Substitutions in a nanobody against an Actinoplanes UspA domain-containing protein

A surface that mixes exposed hydrocarbon with polar groups poses a problem of fit: a binder has to cover the greasy parts without stranding groups that would otherwise bond to water. This site on a UspA domain-containing protein from Actinoplanes was such a surface, with largely nonpolar helical residues beside more polar loops. All structures and binding outcomes here were computed, not measured.

Target sequence: MRTPTIVVGTDGAASGNEAVRWAAREAVRRDLTLQVVHVLDWDGGTSALAEFAGNNFALARELADIVAAAGVATAHDAAPEVEAEPLTLVGRPAARLLAAAERAELLVVGTHRRNRLAGLIFGSVSRRVARHAPCPVRVVEGSPNGDSVVTRRSIRGGT

Starting nanobody: QVQLQESGGGLVQPGGSLRLSCSASGSISSGTVMGWYRQALGKQRELVANIFSSGREYYIDSVKGRFTISRDNAKNMVYLQMNSLKPEDTAVYFCNAITAQSNPFAIFRDYWGQGTQVTVSS

Predicted starting complex, target first:
């Protein structure tokens, strides 16, 4: 039995924002709730948040919660009436998204364009999700200049 | 941009107490993670405590029960109350702020103060 929800994955990048916007509008159209999921890949070596946080897991988890909450804010910007909730998961992104979507009506993930002429570059997460999803999957094309997660360390020491 | 200034360091005897203060310029309200780190001579900078935007606190094991982090958002201040100080607590203590910009996507920036020396000895 499916729950009345759409699951959308966000990595905090501009490309993920397009997927969230699309999912928010779709959730309103279908009268469904929206679950905005960020997966923290703590052990996999692919998370910019994990790299930023170093060995501080509590910090990495807090930053991941902020990414998921930012996704909900993006959803409300796109569809003010959407009923959206954030969810932070820890683990391999594709596996955790698939598990979160086990009973969802729709799983939405983003991809980004690297070839401005016509090409799409699918990340390993979107490919694995599309292959193994337990529900229909929508892959949403991101901004032409979109990128993965952006993190920054200031070295100015308060100046 | 955030500028941080620590105060309250000094020389104390073992078993003594100090209260460190960190003043932040600008708004450090919701979405800002604050923390204290320390660096002993010849060692790497290490986490001491975080206070998260939710108000949740985190401490490393060696200071848990002795140190308390707190914040006053109205005054843009973060504090570290250090009790039962030990010689191994001797270090330069740094205030840290992590800010988030969430639209169109999440960007995190960290800021550091210049540090304040804490020395625990006879």
């Amino acid at each position: 039995m499916r729950t009345p929800t759409i699951v959308v994955g966000t990595d905090g990048a501009a490309s993920g924002n397009e997927a969230v916007r699309w999912a928010a509008r779709e959730a309103v159209r279908r009268d469904l709730t929206l679950q905005v999921v960020h997966v923290l890949d703590w052990d996999g070596g692919t998370s910019a948040l994990a790299e930023f946080a170093g060995n501080n897991f509590a910090l990495a988890r807090e930053l991941a919660d902020i990414v998921a909450a930012a996704g909900v804010a993006t959803a409300h910007d796109a569809a003010p009436e959407v009923e959206a909730e954030p969810l932070t998961l820890v683990g391999r992104p594709a596996a955790r998204l698939l598990a979160a979507a086990e009973r969802a009506e729709l799983l939405v993930v983003g991809t980004h364009r690297r070839n401005r002429l016509a090409g799409l570059i699918f990340g390993s997460v979107s490919r694995r999700v599309a292959r193994h999803a337990p529900c229909p999957v929508r892959v949403v094309e991101g901004s032409p200049n979109g990128d993965s997660v952006v993190t920054r360390r200031s070295i100015r020491g308060g100046t | 941009q955030v500028q941080l200034q620590e105060s309250g360091g000094g020389l104390v005897q073992p078993g003594g107490s100090l209260r460190l203060s960190c003043s932040a310029s600008g708004s450090i309200s919701s979405g800002t993670v604050m923390g204290w780190y320390r660096q002993a001579l010849g060692k790497q900078r290490e986490l001491v405590a975080n206070i998260f935007s939710s108000g949740r606190e985190y401490y490393i094991d060696s200071v848990k029960g002795r140190f308390t982090i707190s914040r006053d958002n109205a005054k843009n201040m973060v504090y570290l109350q250090m009790n039962s100080l030990k010689p191994e607590d001797t270090a330069v203590y740094f205030c840290n702020a992590i800010t988030a910009q969430s639209n169109p996507f999440a960007i995190f920036r960290d800021y550091w103060g210049q540090g304040t020396q804490v020395t625990v000895s006879s």

Residues are numbered sequentially along each chain, not by an antibody convention. Each trial modified the running best, initially the starting nanobody, and was compared with it.

With P104Q introduced in trial 1, predicted affinity held about steady. In the binder's CDR3, Gln104 kept the proline's backbone hydrogen bond to target Asn17, added one to Thr74 and rested against Ala73 and Asp77. The extra contacts brought no clear benefit, and the substitution was not kept.

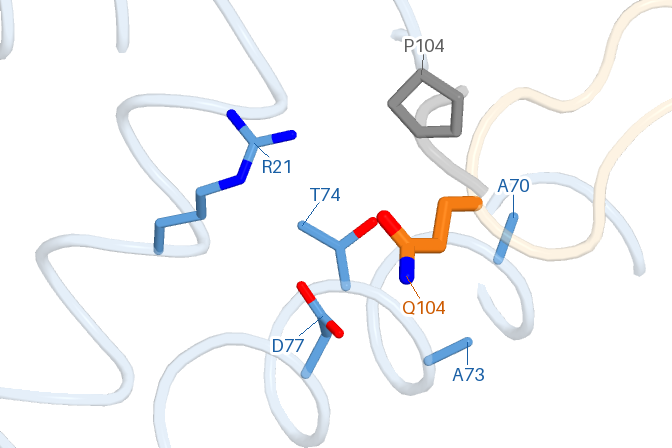
P104Q near target Ala73, Thr74 and Asp77, with the old side chain gray, the new one orange and target residues blue. The close-ups each come from a single predicted structure, whose polar contacts are dashed; the text follows the consensus of the predictions, so the two can differ.

On the prediction for trial 2, F108S would make binding far weaker. The binder's Phe108, in CDR3, had nestled among target Leu49, Phe52, Leu63, Ile66 and Val67. Serine was probably too small and polar for this hydrophobic patch, and the variant, which could not be placed reliably, was dropped.

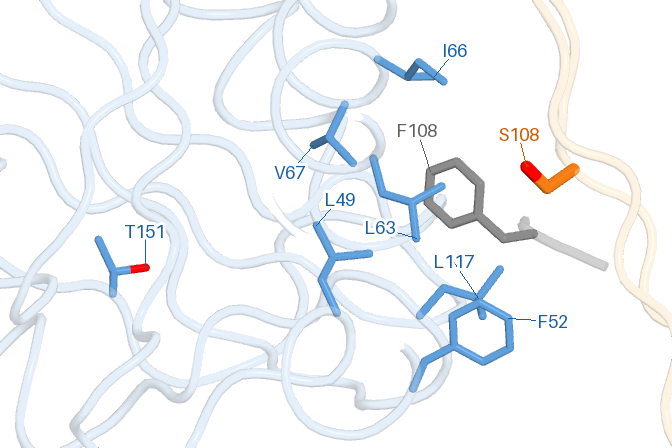
F108S among target Leu49, Phe52, Leu63, Ile66 and Val67.

For predicted binding, F52H with I107M in trial 3 was very harmful. The binder's Phe52, in CDR2, had covered target Ala58, Leu59 and Glu62, while its Ile107 had no lasting contact. The pair gave no dependable pose and was discarded, perhaps because histidine was too polar for that surface, though neither change was tested alone.

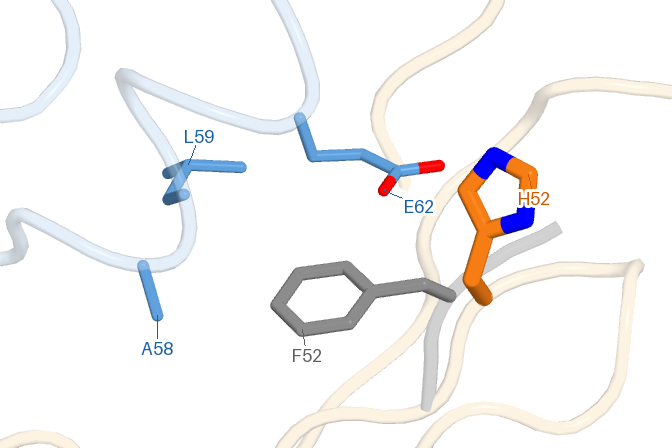
F52H beside target Ala58, Leu59 and Glu62.

If the binder underwent N50L, F52L and I107Y, as in trial 4, its complex was expected to form far less readily. Leucine could not reproduce the hydrogen bond from binder Asn50 to target Asn56, and the ring at binder position 52 was gone. The binding geometry became too uncertain to apportion blame, and nothing was retained.

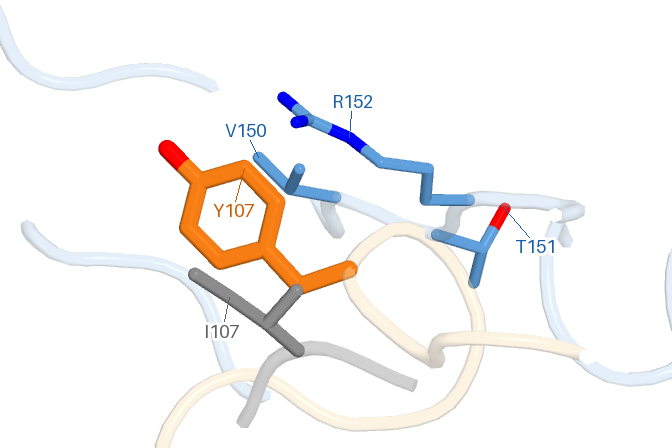
I107Y near target Val150, Thr151 and Arg152.

Under S102E, F108K and R109K in trial 5, modelled affinity went down sharply, and the set was rejected. Binder Ser102 had only grazed target Ala70, and binder Arg109 had no consistent partner. No clear pose emerged, but putting a charge in place of the binder's Phe108 seemed the likeliest cause.

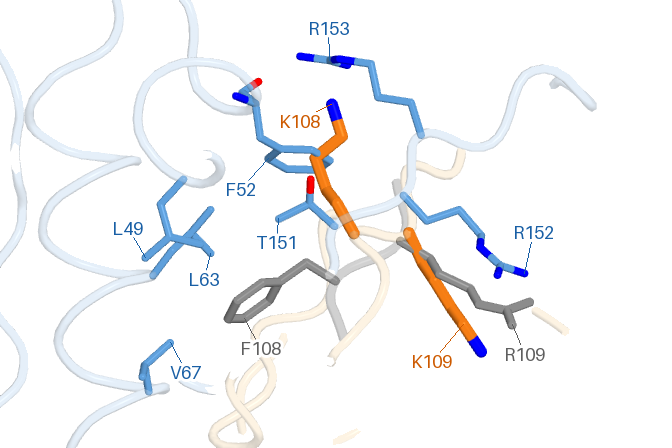
F108K and R109K near target Leu49, Phe52, Leu63 and Arg152.

The short version for F52L with I98L, trial 6: likely much worse binding. The binder lost its ring over target Ala58, Leu59 and Glu62, and its Ile98, which had lain against target Phe52 and Leu59, changed its branching. Both replacements were hydrophobic, suggesting that shape mattered at one or both positions. The variant lacked a reliable pose and was set aside.

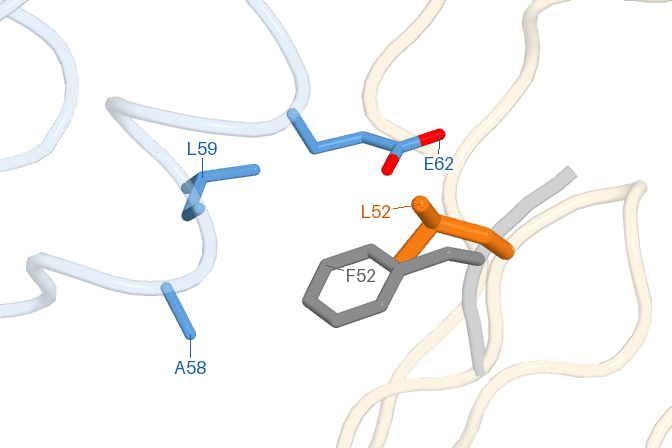
F52L beside target Ala58, Leu59 and Glu62.

With N50L and I107V introduced in trial 7, computed affinity fell steeply, and neither was kept. The binder again lost the amide that bonded to target Asn56, while its Ile107, without a regular partner, was merely shortened. That pointed toward N50L, although the unsettled pose left the cause open.

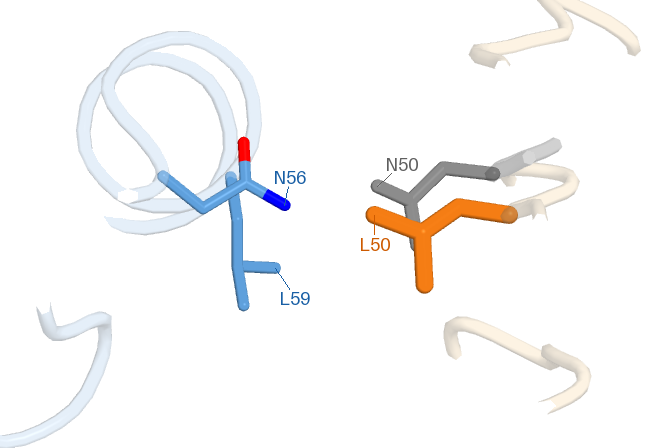
N50L near target Asn56 and Leu59.

On the prediction for trial 8, G31Y with A100Y would make binding stronger. Binder Gly31 in CDR1 and Ala100 in CDR3 had scarcely reached target Ile66, whereas both tyrosines lay against Ile66 and Ala70. The rings plausibly buried helical surface that the small residues had left open. Binder Ala106 also gained contact with target Gly12, while binder Phe105 left target Ala13 and Ala14. This became the running best.

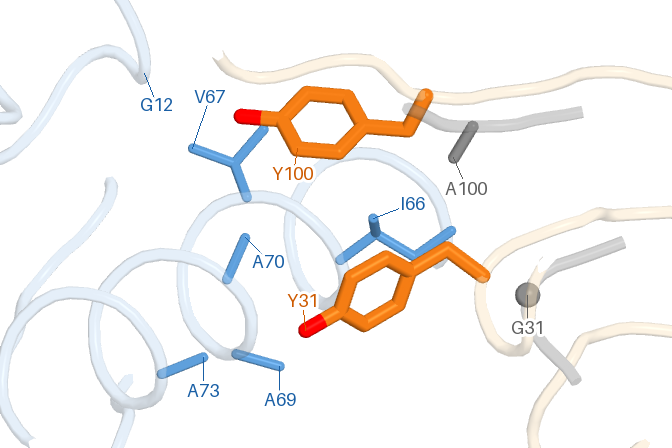
G31Y and A100Y near target Gly12, Ile66 and Ala70.

For modelled binding, I98Y in trial 9 was severely harmful. Binder Ile98 had fitted against target Phe52 and Leu59, and with tyrosine no convincing arrangement was found. As the only change, it suggested that a large, hydroxyl-bearing ring did not suit this space. Isoleucine stayed.

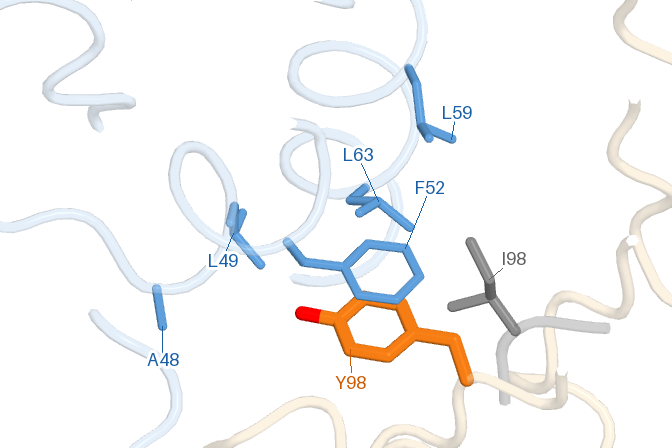
I98Y among target Leu49, Phe52, Leu59 and Leu63.

If the binder underwent Y31I, I98F and A106P, as in trial 10, the complex was predicted to form much less readily. The set removed a ring from target Ile66 and Ala70 and introduced one beside target Phe52 and Leu59. Proline also removed the backbone NH of binder Ala106, whose main chain had hydrogen-bonded with those of target Gly12 and Val150. The pose was indeterminate, and all were dropped.

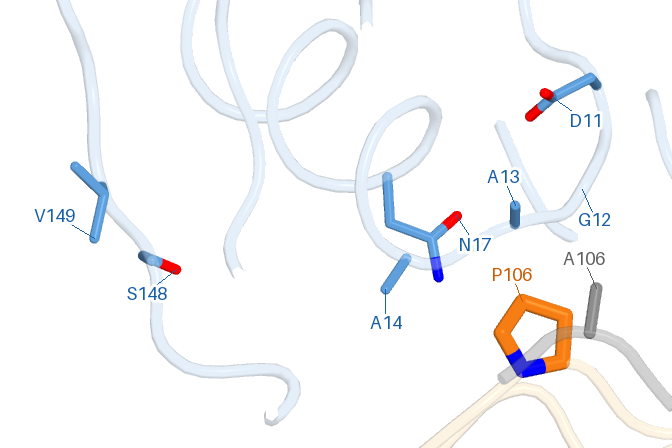
A106P near target Gly12, Ala13 and Val149.

Under F105P and A106P in trial 11, predicted affinity stayed about level, leaving the running best unchanged. Binder position 105 traded a faint contact with target Gly12 for one with Ser148. The binder's Pro106 lost the backbone bonds and only brushed target Val149 and Val150, and its Phe108 left target Val149. Those contacts therefore seemed dispensable, shifting suspicion in trial 10 toward I98F or Y31I.

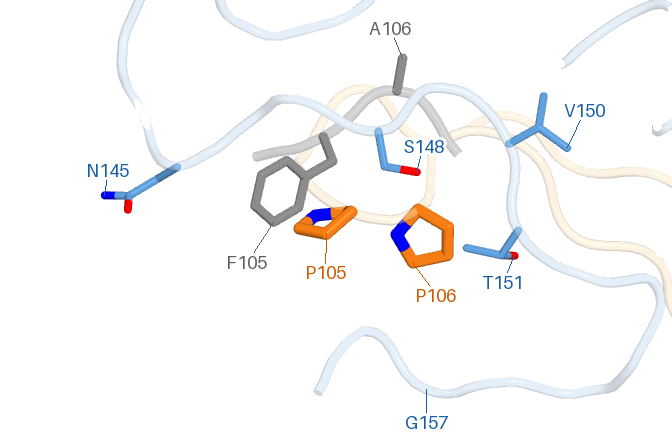
F105P and A106P near target Ser148, Val150 and Thr151.

The short version for Y31F with F108W, trial 12: likely far worse binding. Binder position 31, against target Ile66 and Ala70, lost only a hydroxyl, whereas tryptophan may have been too bulky for the patch around target Leu49, Leu63 and Val67. No trustworthy pose was available to confirm this, and the pair was abandoned.

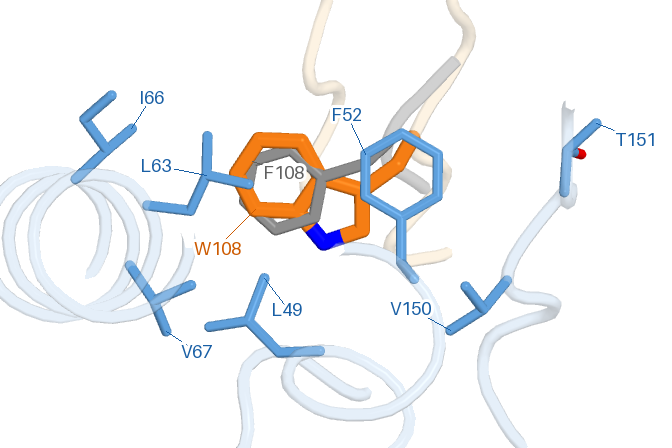
F108W among target Leu49, Phe52, Leu63, Ile66 and Val67.

With I98W and F105R introduced in trial 13, expected affinity fell a long way. Binder Phe105 had only skimmed target Gly12, so crowding by tryptophan against target Phe52 and Leu59 was the simpler explanation, consistent with I98Y. The variant could not be positioned with confidence and went no further.

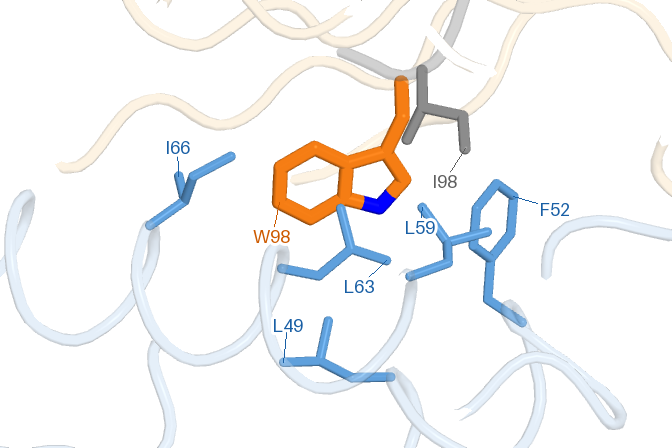
I98W among target Leu49, Phe52, Leu59 and Leu63.

On the prediction for trial 14, F105D would make binding stronger. The binder's Asp105 made no persistent contact where phenylalanine had brushed target Gly12. The pose shifted, and binder Phe108 parted from target Val149. These contacts did not explain the gain, although aspartate may have suited a water-exposed position better. The substitution joined the running best.

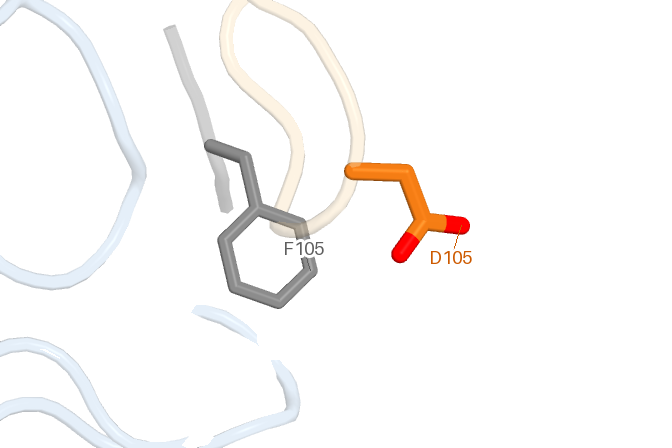
F105D, with no target residue close enough to be drawn.

For predicted binding, Y31F, Y58E and D110Q in trial 15 were together beneficial, and all were carried forward. Binder Phe31 kept target Ile66 and Ala70 and reached Ala69 and Ala73, a nonpolar stretch that plausibly suited a plain ring. In CDR2, position 58 exchanged packing against target Ala58 for a hydrogen bond to target Asn56, while binder Gln110 kept the aspartate's contact with target Phe52.

Elsewhere, binder Val33 gained contact with target Leu59 and Glu62, and binder Ser102 bonded to the backbone of target Gly12. Binder Asn50 lost its bond to target Asn56, so that bond was apparently not essential here. No single substitution could be credited, but the tolerance of Y31F further implicated F108W in trial 12.

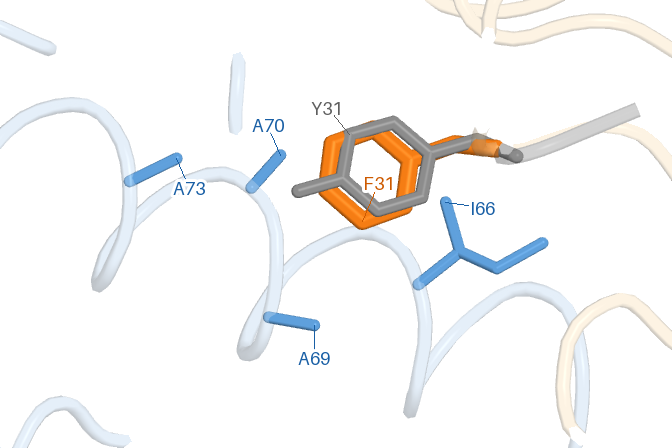
Y31F beside target Ile66, Ala69, Ala70 and Ala73.

If the binder underwent Y100F and F108L, as in trial 16, its complex was expected to form less readily. Binder Phe100 gained target Val67 but lost the tyrosine's hydrogen bond to the backbone of target Gly12. Binder Leu108 reached only target Phe52 and Leu63. In the shifted pose, binder Val33 left target Leu59, and CDR3 rearranged its hydrogen bonds onto target Asn17 and Ala14, apparently without making up the losses. Neither substitution was kept.

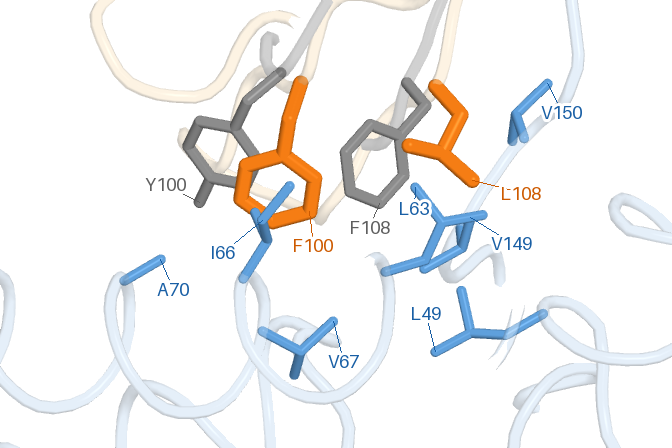
Y100F and F108L near target Leu49, Leu63, Ile66, Val67 and Ala70.

The best design overall came from trial 15 and carried G31F, Y58E, A100Y, F105D and D110Q relative to the start. It was predicted to bind far better than the starting nanobody, with a confidently modelled interface.

Final nanobody: QVQLQESGGGLVQPGGSLRLSCSASGSISSFTVMGWYRQALGKQRELVANIFSSGREEYIDSVKGRFTISRDNAKNMVYLQMNSLKPEDTAVYFCNAITYQSNPDAIFRQYWGQGTQVTVSS

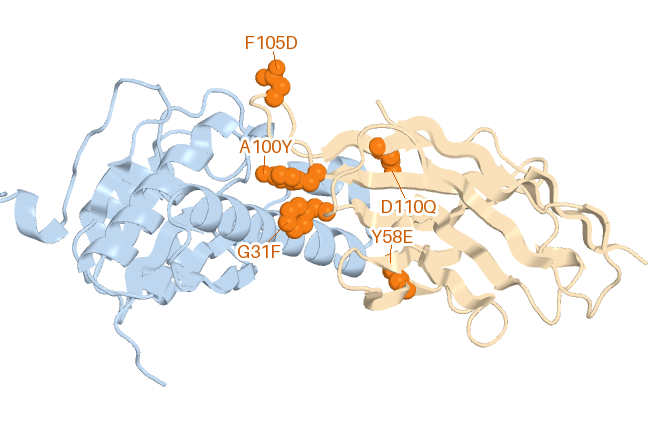
The whole final complex, with the target pale blue, the binder pale orange and side chains that differ from the start as orange spheres.

The predictions favored a closely fitted hydrophobic center: binder Phe108 on target Leu49, Phe52, Leu63, Ile66 and Val67, binder Ile98 on target Phe52, Leu59 and Leu63, and binder Phe52 on target Ala58, Leu59 and Glu62. Aromatic rings at binder positions 31 and 100 extended this cover over target Ile66 and Ala70. Around it, the favored design used binder Ser53, Glu58, Tyr100 and Ser102 for hydrogen bonds to target Glu62, Asn56, Gly12 and Asn17, and had aspartate rather than phenylalanine at binder position 105. The clearest things to avoid in the binder were serine at 108 and tyrosine at 98. Every other replacement tried at its positions 50, 52, 98, 107 and 108 was also disfavored, though only tested alongside other substitutions.